# Designing an antibody Fv against a CBS-domain signal transduction protein

The target is a signal transduction protein with CBS domains from Pseudomonadota: MSKPAVSELILHRSPIVMRDTATVLEACKIMQKHRIGAIIVVDEEKRPVGIFTGRDAVNRVLAKGLDGRRTLLSAVMTAKPDCVSPDWVTLDALRQMSDCGYRHLPVVKDGKIVGLVSRGDFRLMDQVRLDEETGYWERI

The starting heavy and light chains, each numbered sequentially: VH: EVQLVESGGGLVQPGGSLRLSCAASGFSYSVFSYHWVRQAPGKGLEWVASISLRNGNTYYADSVKGRFTISADTSKNTAYLQMNSLRAEDTAVYYCARDGFTGSLAYWGQGTLVTVSS VL: DIQMTQSPSSLSASVGDRVTITCRASQSISYKLAWYQQKPGKAPKLLIYSATSLQSGVPSRFSGSRSGTDFTLTISSLQPEDFATYYCQQYRKEPYTFGQGTKVEIK

Predicted complex (target, then binder):
């Protein structure tokens, strides 16, 4: 069976973007409102410069005692995140998430953000198949 | 169009100093880093230094630490490499490069030759 | 520091051959590996980023793969314009480091 491409997971969806000068509190409110775990951070020209996640809010803001009302996304985002392309097979993207402990991966084509995948975007069958492969590799 | 243009290379005696410039155009404000990468004649690539525009942090290869200083002037969209106490082994073509969202070095200048010789 | 061990240091191949260049990192670098092509007298050109992702404008005969800390650049059908030196580079942690380079000569 052919494996679906990442482009199929991101069809009809666009990631939410926020300026690097937006505050952590603003980002967390947007993530809460839209029930999403990550946003793409952009500069003044709307070019992507990083990713900010709910995990970052916990680890880099709350756990560090920073004030989310005053902390800018530029200070706590992940710059230069790992990325995949739309042409990647979905199982390979899920494998990278598992290998590196990511819950979210930006999808990039020609230097531009064209999507954002999360672990929850994958079908149960893809996750079961990866679990079988990872279990095998981890025992070796 | 995105361009990086290096300048300031030339012939210098051992122990001397030079300041290289890297003028960037076609970039808007960004949090990405400038990098200097050098290549001695007939040799491979060696990363030299970087400066992050996000937080101002600088990083150096051990071979140049204490002698070279990287800086940037965002108002001029220009990076600099101040090279002091130059040695013959610093002779190389010096490339300016800039990373992007992925972190890889997608943009390169043409290079400027630095020759350290009596 | 993270050492990048690249092999072979040179190779000769014919037009149409499949060419494979390998690079090993001394510790985990995740997917933060790039491949560059450099022709004589020119600046390096990015071919592959994130270990496997093809840079815009690069022919599809180029591909990258990863297995743990082992990385491979493959040219599926060598062309005359592919005569060049190829470098891997980790960008996981400063100081960034390059492999020694692989010179590809076309017979």
């Amino acid at each position: 069976m052919s494996k679906p491409a990442v482009s199929e997971l991101i069809l009809h969806r666009s990631p939410i973007v926020m300026r690097d000068t937006a505050t952590v509190l603003e980002a967390c409110k947007i993530m809460q409102k839209h029930r999403i775990g990550a946003i793409i951070v952009v500069d003044e020209e709307k070019r992507p410069v990083g990713i900010f996640t709910g995990r970052d809010a916990v680890n880099r803001v709350l756990a560090k005692g920073l004030d989310g009302r005053r902390t800018l996304l530029s200070a706590v985002m992940t710059a230069k995140p790992d990325c995949v392309s739309p042409d990647w097979v979905t199982l390979d993207a899920l494998r990278q998430m598992s290998d590196c402990g990511y819950r979210h991966l930006p999808v990039v084509k020609d230097g531009k953000i064209v999507g954002l995948v999360s672990r929850g975007d994958f079908r149960l069958m893809d996750q079961v198949r990866l679990d079988e492969e990872t279990g095998y590799w981890e025992r070796i | 169009e995105v361009q990086l243009v290096e300048s300031g290379g030339g012939l210098v005696q051992p122990g001397g100093s030079l300041r290289l410039s890297c003028a960037a155009s076609g970039f808007s404000y960004s949090v990405f880093s400038y990098h200097w990468v050098r290549q001695a004649p007939g040799k491979g690539l060696e990363w030299v230094a970087s400066i992050s525009l996000r937080n101002g942090n600088t990083y150096y290869a051990d071979s140049v630490k204490g002698r070279f200083t990287i800086s940037a002037d965002t108002s001029k969209n220009t990076a600099y490499l101040q090279m002091n106490s130059l040695r013959a082994e610093d002779t190389a073509v010096y490339y300016c490069a800039r990373d992007g969202f992925t972190g890889s070095l997608a943009y390169w200048g043409q290079g400027t030759l630095v020759t350290v010789s009596s | 520091d993270i050492q990048m061990t690249q092999s072979p240091s040179s190779l000769s191949a014919s037009v149409g051959d499949r060419v494979t260049i390998t690079c090993r990192a001394s510790q985990s670098i995740s997917y933060k590996l790039a491949w560059y092509q450099q022709k004589p007298g020119k600046a390096p050109k990015l071919l592959i980023y994130s270990a496997t992702s093809l840079q815009s404008g690069v022919p599809s005969r180029f591909s990258g793969s990863r297995s743990g800390t082992d990385f491979t650049l493959t040219i599926s059908s060598l062309q005359p314009e592919d005569f060049a030196t190829y470098y891997c580079q980790q960008y996981r942690k400063e100081p960034y480091t390059f492999g020694q380079g692989t010179k590809v000569e076309i017979k």

All structures and outcomes here are computed predictions, with no experimental check.

## Heavy loops near target R47 and K80

Heavy S28 rests against target E45 and hydrogen-bonds to R47. Does heavy S28->Y reduce predicted affinity?

Prediction: Yes, sharply. No reliable binding mode emerges, perhaps because this spot cannot fit a bulky ring.

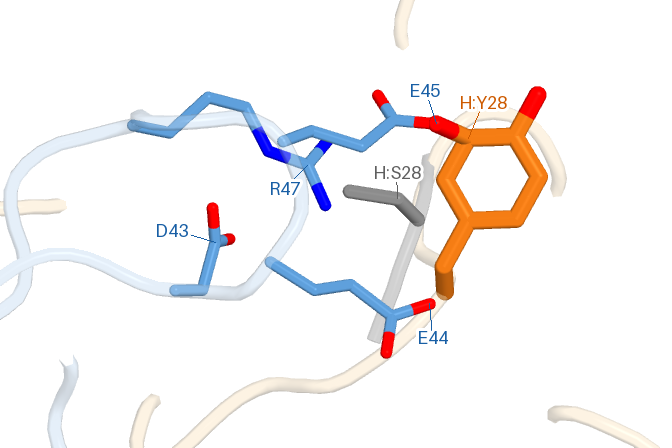
Heavy S28->Y by target D43, E45 and R47, with the old side chain gray, the new one orange and target residues blue. Each close-up shows one of several predicted models, with close polar atoms joined by dashes; only those that persist from model to model count as bonds in the text.

Heavy S33 hydrogen-bonds to target K80. Is heavy S33->D expected to strengthen or weaken binding?

Prediction: Neither. The aspartate forms a salt bridge with K80, but heavy D99 stops packing against that lysine, so gain and loss may cancel.

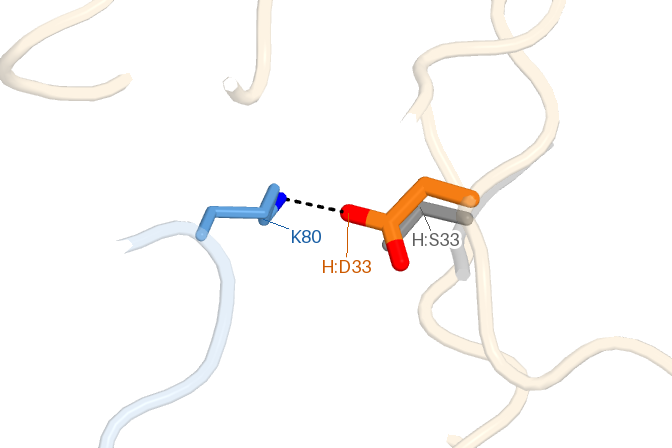
Heavy S33->D by target K80.

Heavy G103 only grazes target K80. With heavy G103->M, does the modelled binder hold on any differently?

Prediction: Yes, it holds far less well, and its placement becomes uncertain. CDR-H3 may need glycine's small size or backbone freedom here.

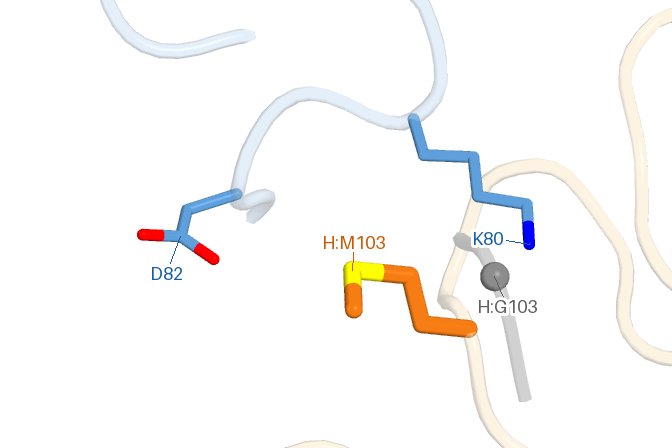
Heavy G103->M by target K80 and D82.

## CDR-L1 and CDR-H3

Light K32 hydrogen-bonds to the backbone of target K80. Would you expect light K32->R to improve, impair or maintain binding?

Prediction: It likely improves it, and this variant becomes the baseline. Arginine keeps the backbone bond and adds a salt bridge to target D82, probably because its broad, charged tip can reach both. Light S30 gives up its bond to D82, while heavy F32 gains contact with K80.

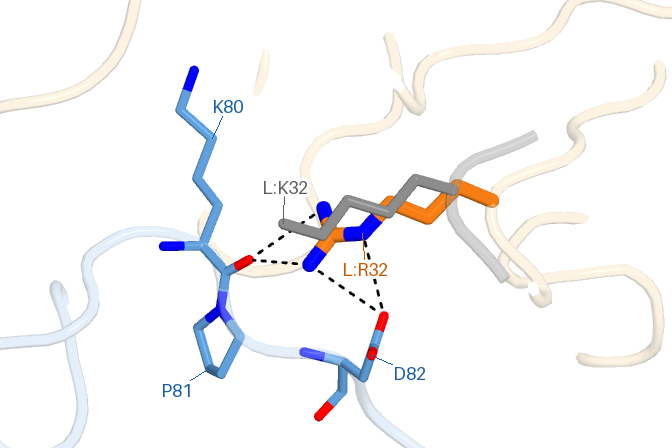
Light K32->R by target K80, P81 and D82.

Light Y31 lies against target W88 and Q96. Does light Y31->N make a better binder in the model?

Prediction: No, a much worse one. Asparagine still touches both and adds a hydrogen bond to the target C83 backbone. Light S30 gains a bond to Q96, and heavy S28 loses its bond to R47. These contacts hardly explain so large a drop, though the ring's broad surface may matter.

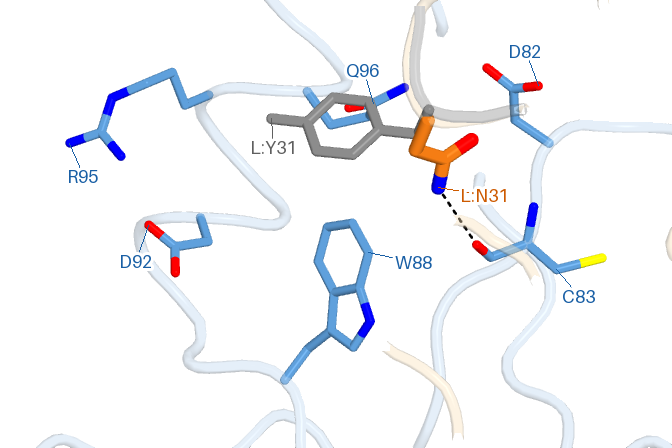
Light Y31->N by target C83, W88 and Q96.

Heavy F101 nestles among target P48, V49, G50, P81, C83, P106, V108 and I113. Does heavy F101->W lower predicted affinity?

Prediction: Yes, greatly. The model cannot place the binder with confidence. This largely hydrophobic pocket probably has too little room for tryptophan.

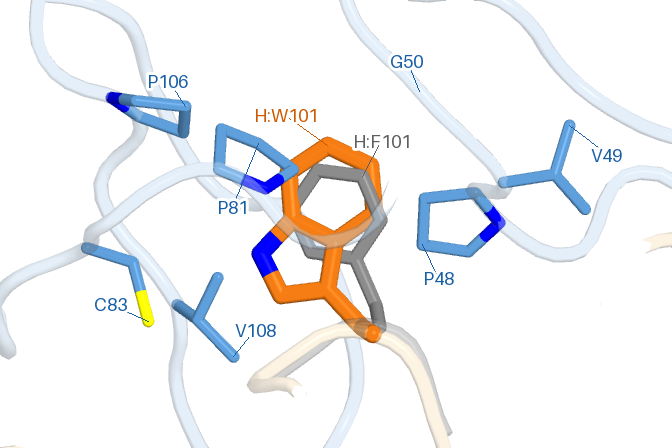
Heavy F101->W by target P48, V49, P81, P106 and V108.

Light S30 brushes target D82 and C100. Is light S30->T predicted to strengthen or weaken binding?

Prediction: Neither, so the baseline keeps serine. Threonine packs against C100, and light R32 settles against D82, but these additions seem too minor to matter.

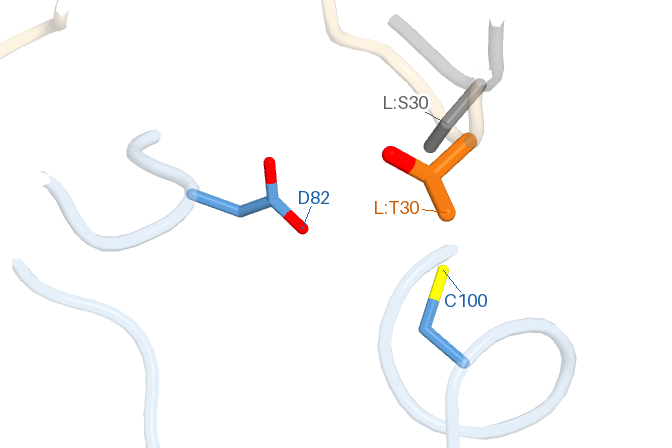
Light S30->T by target D82 and C100.

## The light framework and CDR-H1

Light Y49, a framework residue, makes only glancing contact with target V108. If we swap in light Y49->R, does the modelled grip change?

Prediction: Yes, it loosens drastically, leaving no trustworthy pose. A flexible, charged side chain is probably a poor substitute for a ring beside this valine.

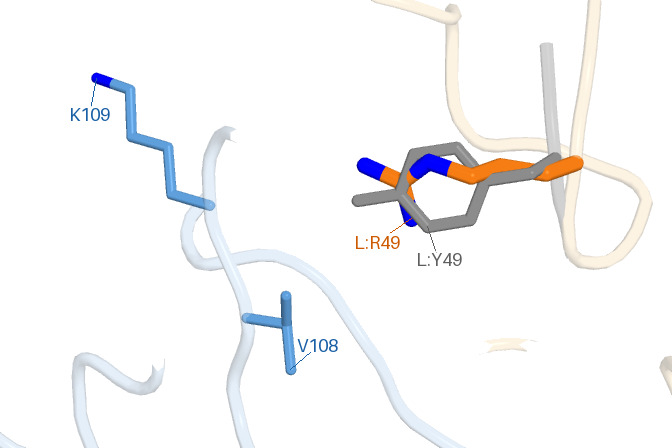
Light Y49->R by target V108 and K109.

Heavy F32 sits against target V49 and K80, while light Y49 skims V108. Should heavy F32->R together with light Y49->L improve, impair or maintain computed binding?

Prediction: The pair likely impairs it severely, and no convincing complex forms. Both positions lose a ring, and arginine brings positive charge near K80, but neither change can be blamed individually.

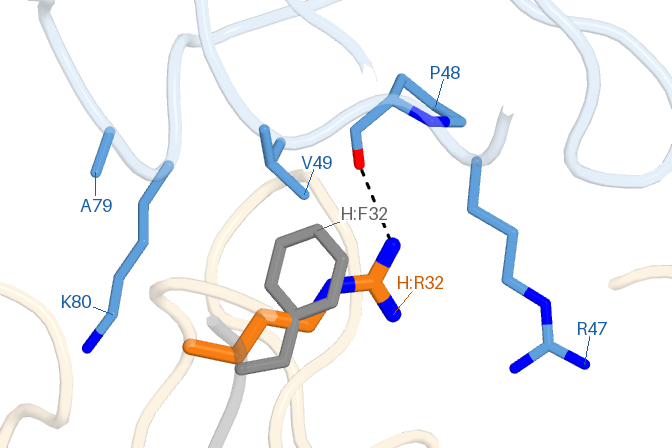
Heavy F32->R by target V49 and K80.

The baseline still has light Y49 at the edge of target V108. Does light Y49->W give a better predicted binder?

Prediction: Yes, and it becomes the baseline. Tryptophan covers target C83, V84, S85 and V108. Heavy T102 now meets C83, and light S53 hydrogen-bonds to S85. The larger ring plausibly fills space that tyrosine leaves open.

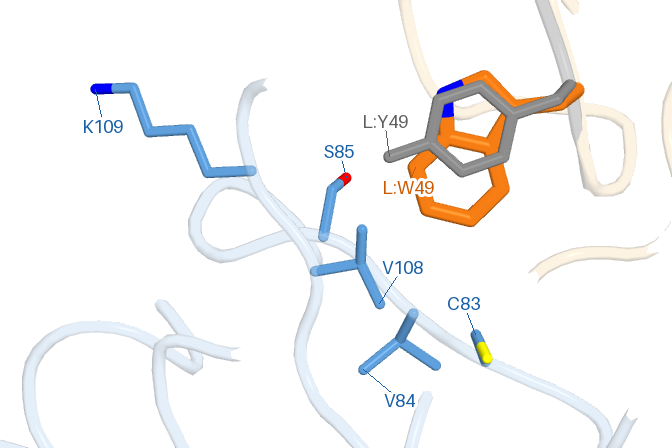
Light Y49->W by target C83, V84, S85 and V108.

## Loop contacts across both chains

Heavy D99 packs against target K80 and forms a salt bridge with it. Does heavy D99->N reduce modelled affinity?

Prediction: Yes, steeply, and the binder's position becomes doubtful. Asparagine is nearly the same size but neutral, which suggests that the negative charge is what counts.

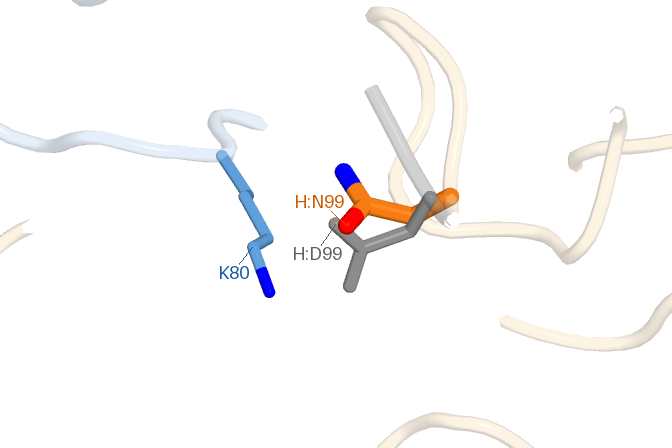
Heavy D99->N by target K80, with the variant laid onto the earlier design's pose.

Heavy Y29 scarcely reaches target D43 and R47, and light T52 hydrogen-bonds to target W88. Are heavy Y29->N and light T52->I together predicted to strengthen or weaken binding?

Prediction: They strengthen it, and both enter the baseline. Heavy N29 hydrogen-bonds to D43 and touches V49, while light I52 packs against W88 and D92. Heavy R54 also gains a bond to the target S74 backbone, and light Y31 bonds to the side chain and backbone of D92. A compact amide may suit D43, and a hydrophobic branch W88, but their contributions cannot be separated.

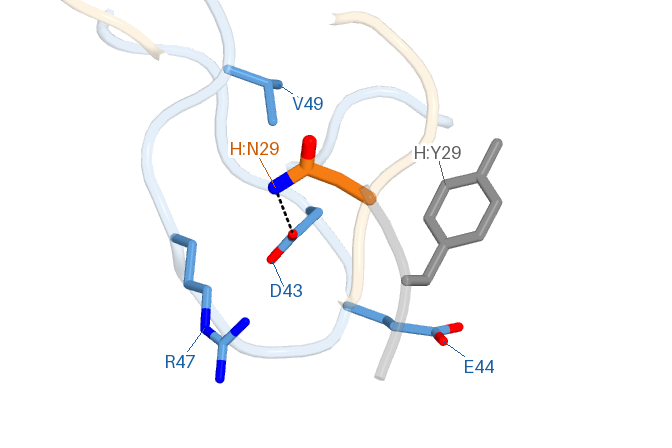
Heavy Y29->N by target D43, R47 and V49.

Light Y31 now lies across target W88, D92, R95 and Q96, with hydrogen bonds to D92. With light Y31->F, does the modelled binder hold on differently?

Prediction: Not really, and tyrosine stays. Phenylalanine keeps the packing but loses the D92 bonds, while the heavy G26 backbone gains a bond to target R47. Taken with the asparagine variant, this suggests the ring matters more than the hydroxyl.

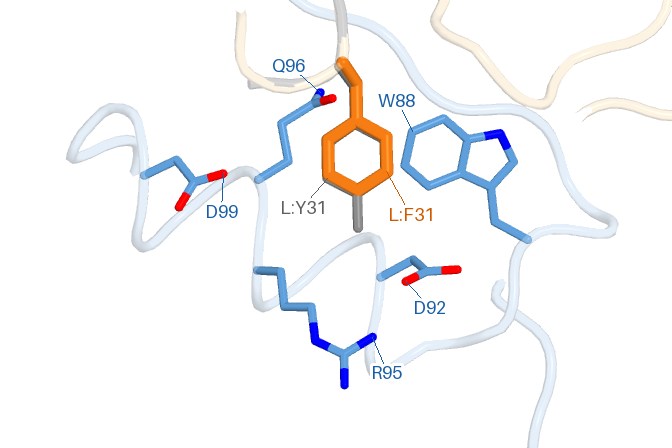
Light Y31->F by target W88, D92, R95 and Q96.

Heavy S28 now hydrogen-bonds to both target E45 and R47. Is heavy S28->I expected to improve, impair or maintain binding?

Prediction: It likely maintains it, so serine remains. Isoleucine makes no lasting target contact, though heavy F27 comes to rest on R47. Serine's bonds appear dispensable, making bulk the likelier problem with tyrosine earlier.

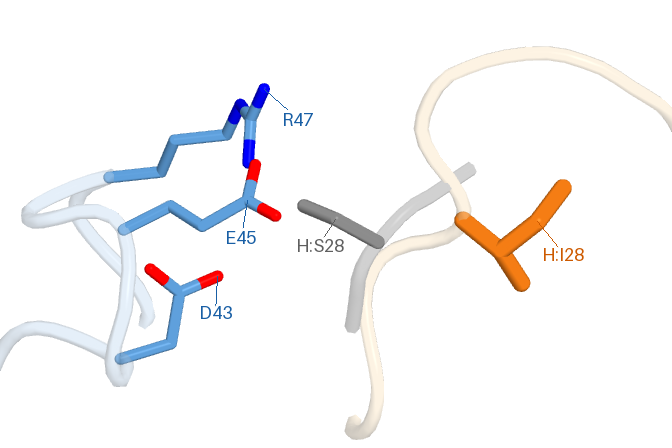
Heavy S28->I by target D43, E45 and R47.

Heavy F101 still occupies the pocket lined by target P48, V49, P81, V108 and their neighbours. Does heavy F101->M make a better predicted binder?

Prediction: No, a worse one. Methionine keeps P48, G50, P81, P106 and I113 but loses V49, C83 and V108, while light S56 gains contact with target D110. The slimmer side chain probably underfills the pocket.

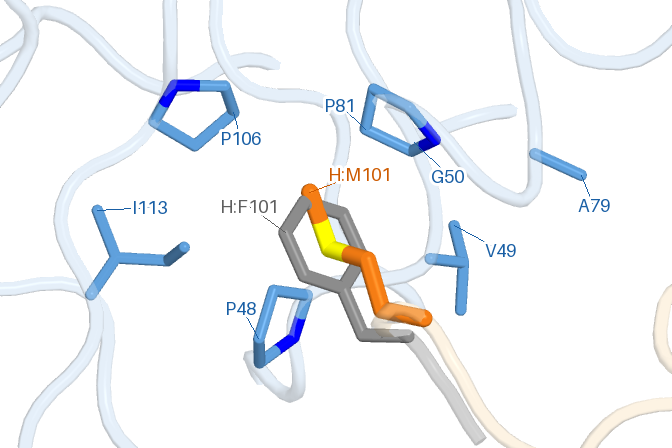
Heavy F101->M by target P48, V49, P81, P106 and I113.

## The whole interface

The best design carries heavy Y29->N with light K32->R, Y49->W and T52->I. It is predicted to bind far better than the starting design, with a confidently modelled interface.

Its sequences are: VH: EVQLVESGGGLVQPGGSLRLSCAASGFSNSVFSYHWVRQAPGKGLEWVASISLRNGNTYYADSVKGRFTISADTSKNTAYLQMNSLRAEDTAVYYCARDGFTGSLAYWGQGTLVTVSS VL: DIQMTQSPSSLSASVGDRVTITCRASQSISYRLAWYQQKPGKAPKLLIWSAISLQSGVPSRFSGSRSGTDFTLTISSLQPEDFATYYCQQYRKEPYTFGQGTKVEIK

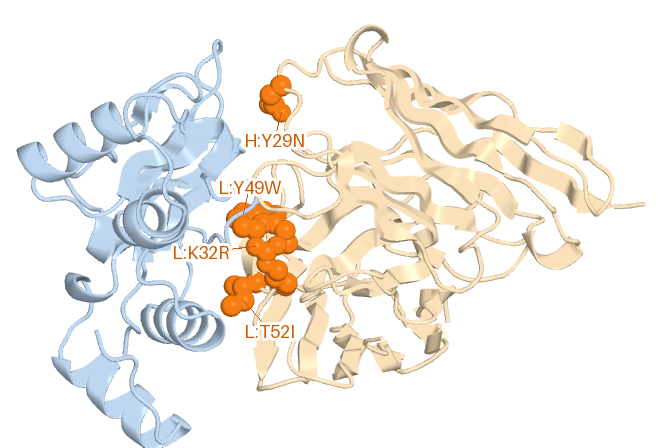
The final complex, with the target pale blue, the binder pale orange and side chains that differ from the start as orange spheres.

The predictions favor phenylalanine at heavy 101, where it fits the target's hydrophobic pocket better than tryptophan or methionine. They also favor complementary charges: aspartate at heavy 99 for target K80, and arginine at light 32 for target D82 and the K80 backbone.

On the light chain, the target appears to want aromatic surface, with tryptophan at 49 over target C83 to S85 and V108, and tyrosine or phenylalanine at 31 against target W88 and Q96. Heavy N29 by target D43 and light I52 by target W88 are supported only as a pair.

The predictions argue against tyrosine at heavy 28, methionine in place of heavy G103, neutralizing heavy D99, asparagine at light 31, and arginine at light 49. Heavy 33 and light 30 tolerate the modest changes tried, but their new contacts bring no predicted gain.